Client: My target is a PAAR domain-containing protein from Cupriavidus: MKSPIRLGDALEYGGQVTSASPTMKFMSRPLARKGDSALCARHGSTTIAEGNGAFPDQDGRPVAMHHHRCACGCRLISSLQNVHIA

My starting nanobody, numbered sequentially like the target, is: DVQLVESGGGLVQPGGSLRLSCAASGRDFIRYSFGWFRQAPGKEREFVVAIIGDIVAPDAVSLEGRFTISRDNAKNTVYLQINSLRPEDTAVYYCASVNMFGGNAGSSESDYDYWGQGTLVTVSS

Predicted starting complex, target first:
């Protein structure tokens, strides 16, 4: 299983997650969810399109995981693991 | 509120493996995040690993992936799998918890509200 995405985590071609859960923190950074915002270096403003349905925030939004995609198609890269980007 | 009881400690040989258990009692087990800490003789209690929800289990980088946290929501139990045991892993191991909604499953003792009494792991030298 992959690591969770948190506020400020990267997209595979550059950019970062720009919004996250108001209530759930892991290792001092808020967890990002399906529907949270991101800025993609290639595609501009986008949103997180995938999440782990078994792991929702308090309002039911699934927490996003490493390699989940944004609406623009780019993958998210968790800062909580060693990452090799192809 | 939740009450935590660790078990599974004991004497083991270097290179061995051990699984610790943390039995949780109280309401709403699924709303809690959990962490494992340890305290070697004469040292400060230190962070080992944490879990938020039931599927996220990173350990501290310094532990080189030898420590794996997991949980079983049906049994209200959190586990710590310890592999490739070394004499420096000798410590009392503590389970801790905090409400995941509003709390931080982090590396500081002050992040956690509830603590078990600890279970002793001794790795022979």
């Amino acid at each position: 299983m992959k690591s969770p995405i948190r506020l400020g985590d990267a997209l595979e071609y550059g950019g970062q997650v720009t919004s996250a859960s108001p209530t759930m923190k892991f290792m001092s950074r808020p967890l990002a969810r399906k529907g949270d915002s991101a800025l993609c270096a290639r595609h501009g403003s986008t949103t997180i399109a995938e999440g782990n349905g078994a792991f929702p925030d308090q309002d039911g939004r699934p927490v996003a995981m490493h390699h989940h995609r944004c609406a623009c198609g780019c993958r998210l890269i968790s800062s909580l693991q060693n990452v090799h980007i192809a | 509120d939740v009450q935590l009881v660790e078990s599974g400690g004991g004497l083991v040989q270097p290179g061995g493996s051990l699984r610790l258990s943390c039995a949780a009692s109280g309401r709403d087990f699924i709303r809690y995040s959990f962490g494992w800490f340890r305290q070697a003789p004469g040292k400060e209690r230190e962070f080992v690993v944490a879990i938020i929800g039931d599927i996220v289990a990173p350990d501290a980088v310094s532990l080189e992936g030898r420590f794996t946290i997991s949980r079983d929501n049906a049994k209200n139990t959190v586990y710590l799998q310890i592999n490739s045991l070394r004499p420096e892993d000798t410590a009392v191991y503590y389970c801790a918890s905090v409400n995941m909604f509003g709390g931080n499953a982090g590396s500081s003792e002050s992040d956690y509200d509830y603590w078990g009494q600890g279970t002793l792991v001794t790795v022979s030298s």

How does it sit?

Consultant: All structures and outcomes here are computed, not measured. The binder's CDR3 runs along target residues T23 to S28, pairing backbones through G102 and A105, while F101 rests on target M24, D57 and Q58. In CDR2, I52 and I55 cover a hydrophobic patch around target F26 and F55. Framework F47 meets target M27.

Client: Take G53D with F101L. G53 grazes target F55, and F101 lies on target M24, D57 and Q58. I claim this variant and the start bind about equally. True or false?

Consultant: False; it is predicted to bind worse. D53 meets target F55 and L101 keeps the old partners. A charge beside an aromatic ring or a smaller side chain at 101 could be responsible.

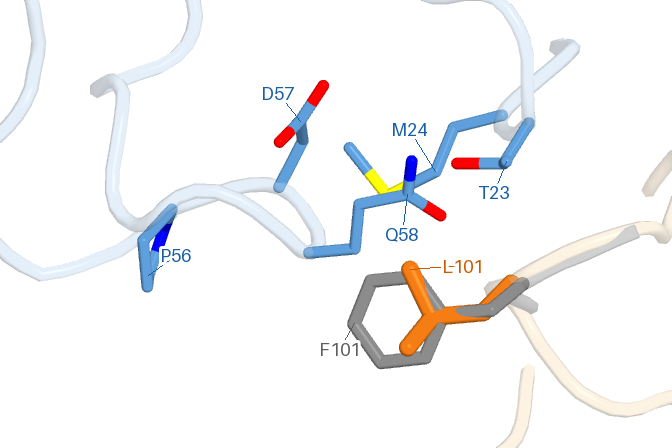
F101L near target M24, D57 and Q58, with the old side chain gray, the new orange and the target blue. Only one of the repeated predictions is pictured each time, with dashes for its possible hydrogen bonds; the description keeps to bonds found in a majority of the models.

Client: If G53W, at that same spot by target F55, were the only difference, would binding stay the same?

Consultant: No, predicted binding increases, making this the current lead. W53 covers target F55 and P56, probably burying surface that glycine leaves open. Binder D54 and V56 also gain backbone hydrogen bonds to target A86 and H84.

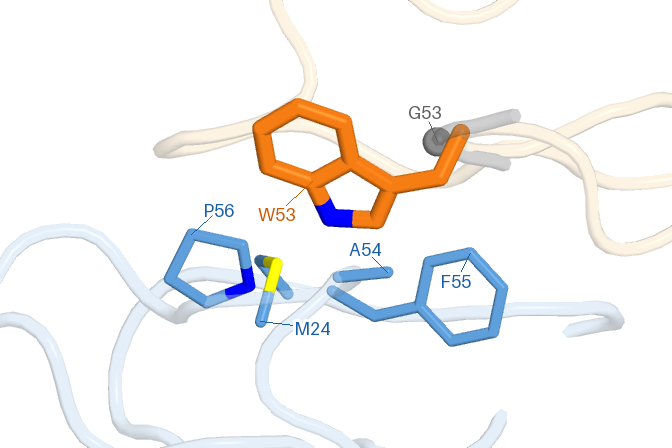
G53W near target F55 and P56.

Client: V56 touches target H84 and A86, and G103 pairs with the backbone of target T23 and K25. True or false: V56I plus G103A boosts affinity.

Consultant: False; predicted affinity goes down. A103 keeps its bonds, but I56 loses those partners and only brushes target F26. Either edit could be the cause.

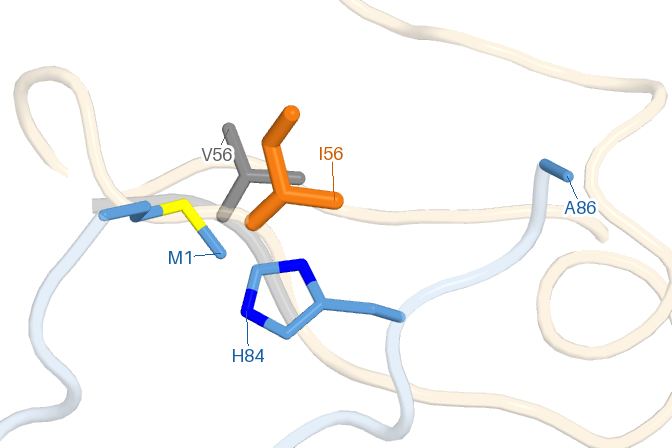
V56I near target H84 and A86.

Client: N104 lies against target K25 and hydrogen-bonds to S28's backbone and side chain. Would N104S bind less well than the current lead?

Consultant: Yes, far less well in the prediction. Serine keeps only the backbone bond to target S28, and binder A105 loses its bond to target K25. Serine is probably too short to brace this loop.

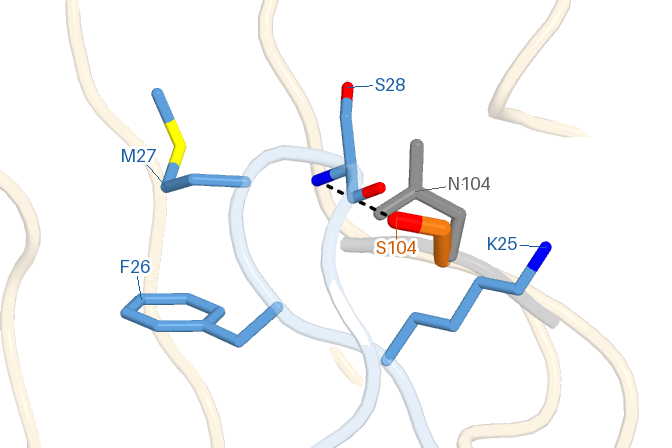
N104S near target K25 and S28.

Client: Next is A50S with N104R. A50 has no consistent contact, and N104 holds target K25 and S28. The variant and the current lead bind about equally: true or false?

Consultant: False; predicted binding is far worse, with no reliable placement on the target. A long, positive arginine may be unwelcome beside target K25, though A50S could contribute.

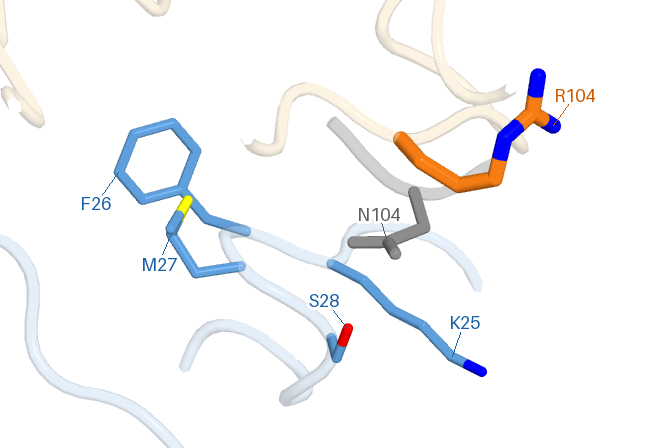
N104R near target K25 and S28.

Client: G102 bonds to target T23's backbone, and N104 still meets K25 and S28. With G102Y and N104D, would binding remain the same?

Consultant: No, it increases in the prediction, and both edits join the current lead. Y102 rests on target T23 and Q58, while D104 bonds to the backbone of target M27 and S28. Added ring contact and a negative charge near target K25 may both help.

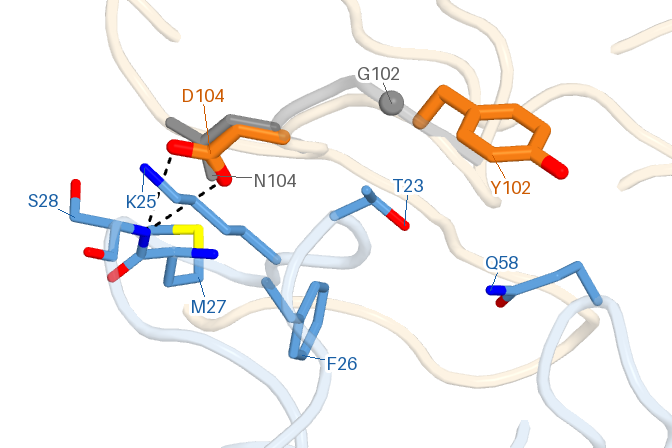
G102Y and N104D near target T23, K25, M27, S28 and Q58.

Client: True or false: D104E, changing that contact with target K25, M27 and S28, raises affinity.

Consultant: False; computed affinity falls. Glutamate reaches target K25 and S28 but loses the bond to M27. With charge unchanged, length seems to matter.

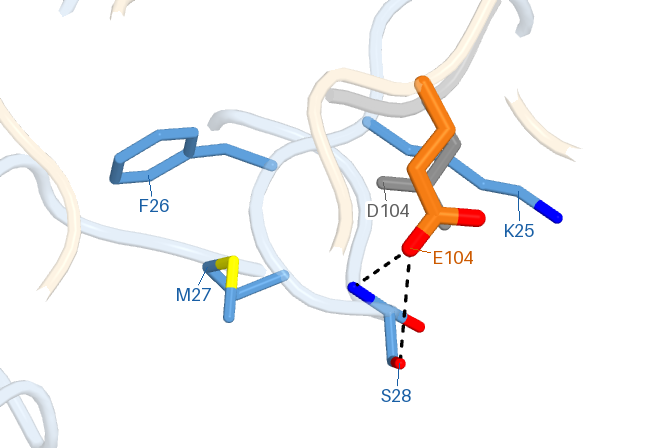
D104E near target K25, M27 and S28.

Client: I52 touches target F26, and D104 holds K25, M27 and S28. Would I52F with D104S bind less well?

Consultant: Yes, far less well, as modelled. F52 adds target M24 and L31, but S104 loses the bond to target M27, and binder F47 and A57 leave that residue too. Serine's earlier result makes it a suspect, without clearing phenylalanine.

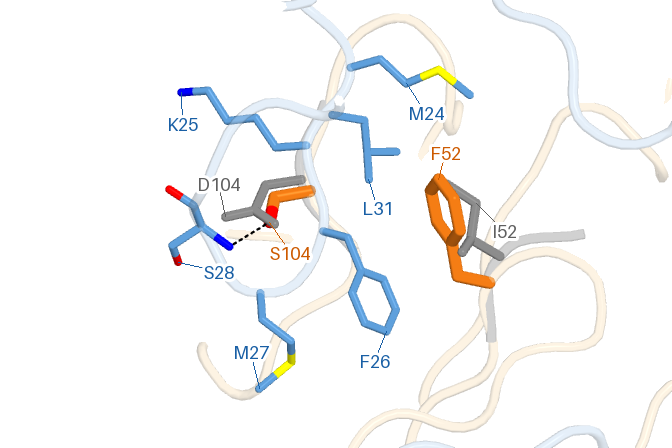
I52F and D104S near target M24, F26, M27, S28 and L31.

Client: A57 sits on target F26 and M27, and G103 pairs with T23 and K25. I claim A57I with G103T binds about like the current lead. True or false?

Consultant: False; it is expected to bind far worse, and no dependable pose emerges. Branched side chains may crowd either site.

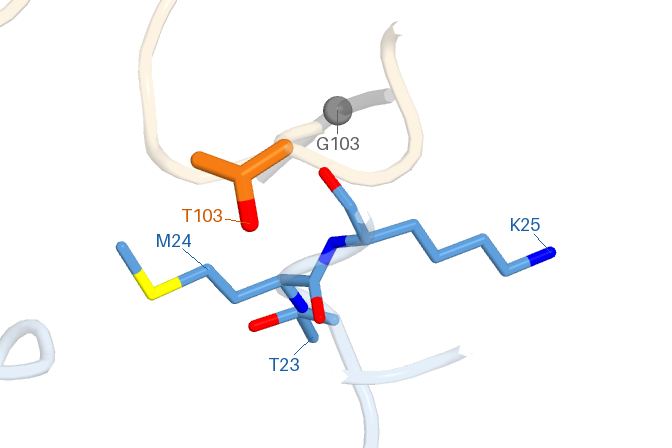
G103T, overlaid on the earlier pose, near target T23, M24 and K25.

Client: I52 touches target F26, and V56 holds H84 and A86. If I52M and V56I were the only differences, would binding be unchanged?

Consultant: No, modelled binding improves, and the current lead takes both. M52 spans target F26 and L31, perhaps because methionine can flex into the patch. I56 again only brushes target F26, but neither edit is isolated.

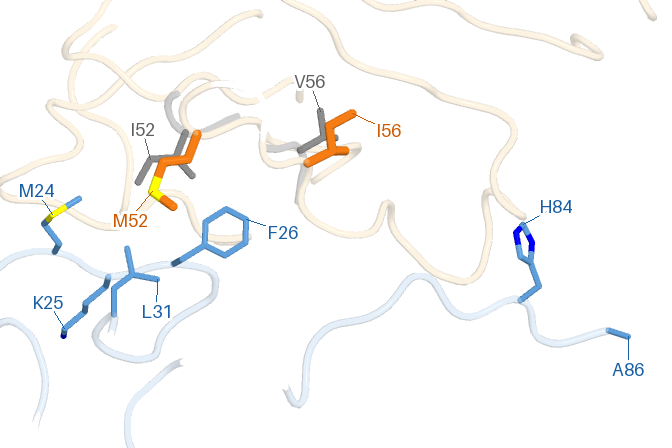
I52M and V56I near target F26, L31, H84 and A86.

Client: S107 grazes target M27. True or false: S107T boosts affinity.

Consultant: False; predicted affinity stays level, so S107 remains. T107 settles against target M27 as binder F47 leaves it, possibly an even trade.

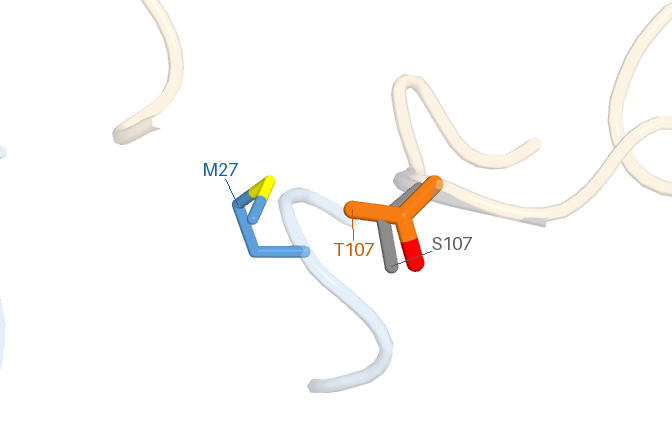
S107T near target M27.

Client: D54 rests on target F55, and P58 skims Q81. Would D54N with P58E bind less well?

Consultant: No, about as well by prediction, and the current lead stands. N54 and E58 add backbone bonds to target A86 and N82, while binder F47 loses target M27. Extra hydrogen bonds need not bring a net gain.

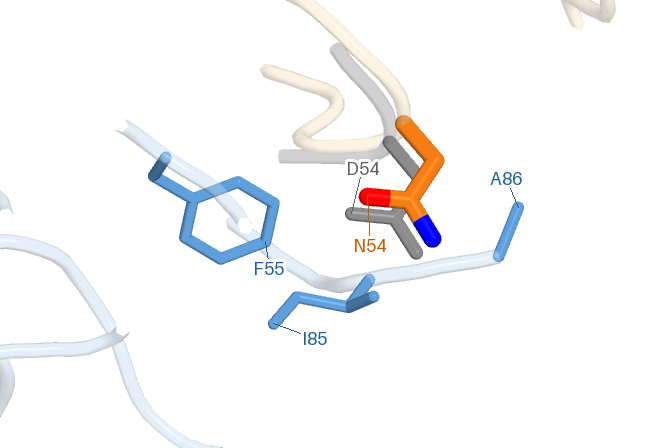
D54N near target F55 and A86.

Client: Now D54N with G103E, where D54 touches target F55 and G103 pairs with T23 and K25. Binding is about equal to the current lead's: true or false?

Consultant: False; the prediction is far worse. E103 loses the bond to target T23, and binder Y102 leaves target Q58. Since D54N was tolerated alongside P58E, crowding at 103 is the likelier cause.

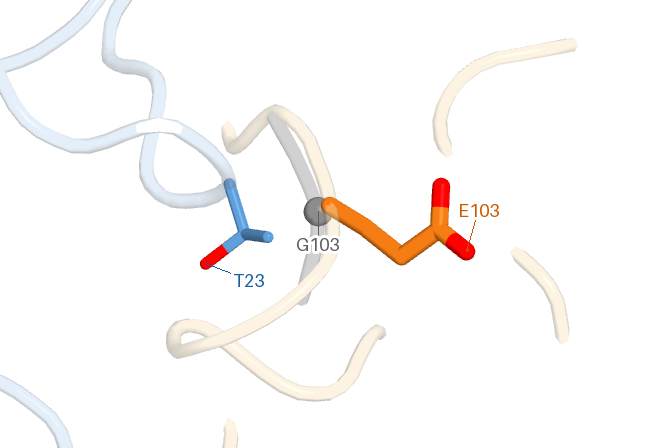
G103E near target T23.

Client: A57 meets target F26 and M27, and G103 meets T23 and K25. With A57Y and G103V, would binding remain the same?

Consultant: No, computed binding drops sharply. The binder shifts, and neither new residue keeps a stable contact. The original pose probably cannot accommodate the added bulk.

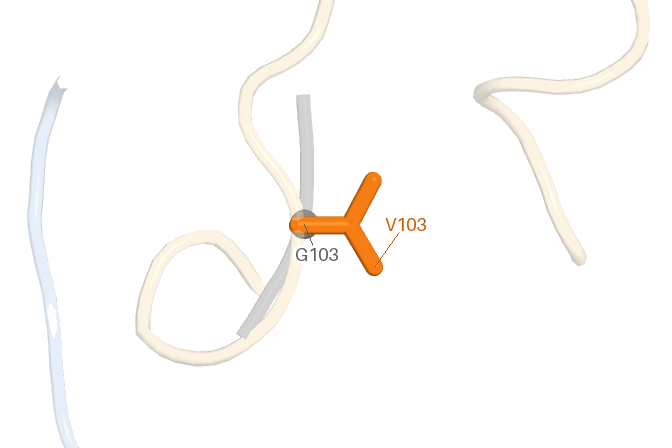
G103V, with the old binder overlaid on the new pose.

Client: At those same two sites, true or false: A57V with G103F raises affinity.

Consultant: False; predicted affinity falls steeply. V57 keeps target F26 and M27, but F103 loses the backbone pairing and only skims target T23 to K25. That points toward position 103.

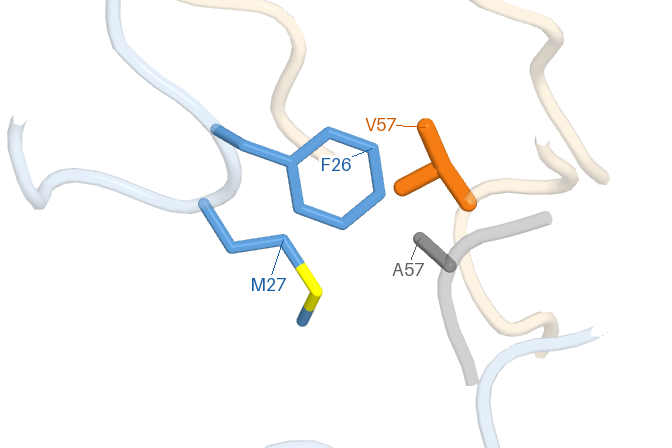
A57V near target F26 and M27.

Client: F101 lies on target M24, D57 and Q58, with a backbone bond to T23. Would F101L alone bind less well?

Consultant: Yes, less well in the model. Leucine keeps those contacts, but binder Y102 loses target Q58. The aromatic ring may fill the site better and support its neighbor.

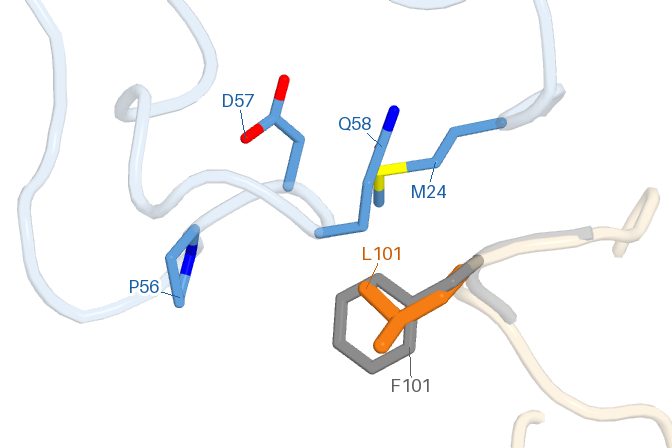
F101L near target M24, D57 and Q58.

Client: Which design is best overall?

Consultant: The one carrying I52M, G53W, V56I, G102Y and N104D, with a confidently modelled interface and far better predicted binding than the start: DVQLVESGGGLVQPGGSLRLSCAASGRDFIRYSFGWFRQAPGKEREFVVAIMWDIIAPDAVSLEGRFTISRDNAKNTVYLQINSLRPEDTAVYYCASVNMFYGDAGSSESDYDYWGQGTLVTVSS

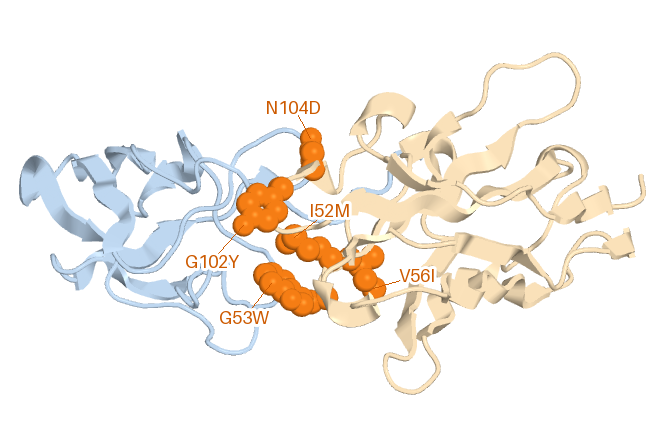
The final complex, with the target pale blue, the binder pale orange and changed side chains as orange spheres.

Client: What does this target want from a binder?

Consultant: The predictions favor backbone pairing along target T23 to S28, through binder G103 and A105, with aspartate at 104 and aromatic F101 and Y102 near target Q58. They also favor hydrophobic cover around target F26 and F55, supplied by binder M52, W53, I55 and a small A57. Tryptophan at 53 is the one gain shown in isolation.

They disfavor leucine at 101 and serine, glutamate or probably arginine at 104. Keep glycine at 103: every replacement is predicted to bind worse, though each comes with a second edit.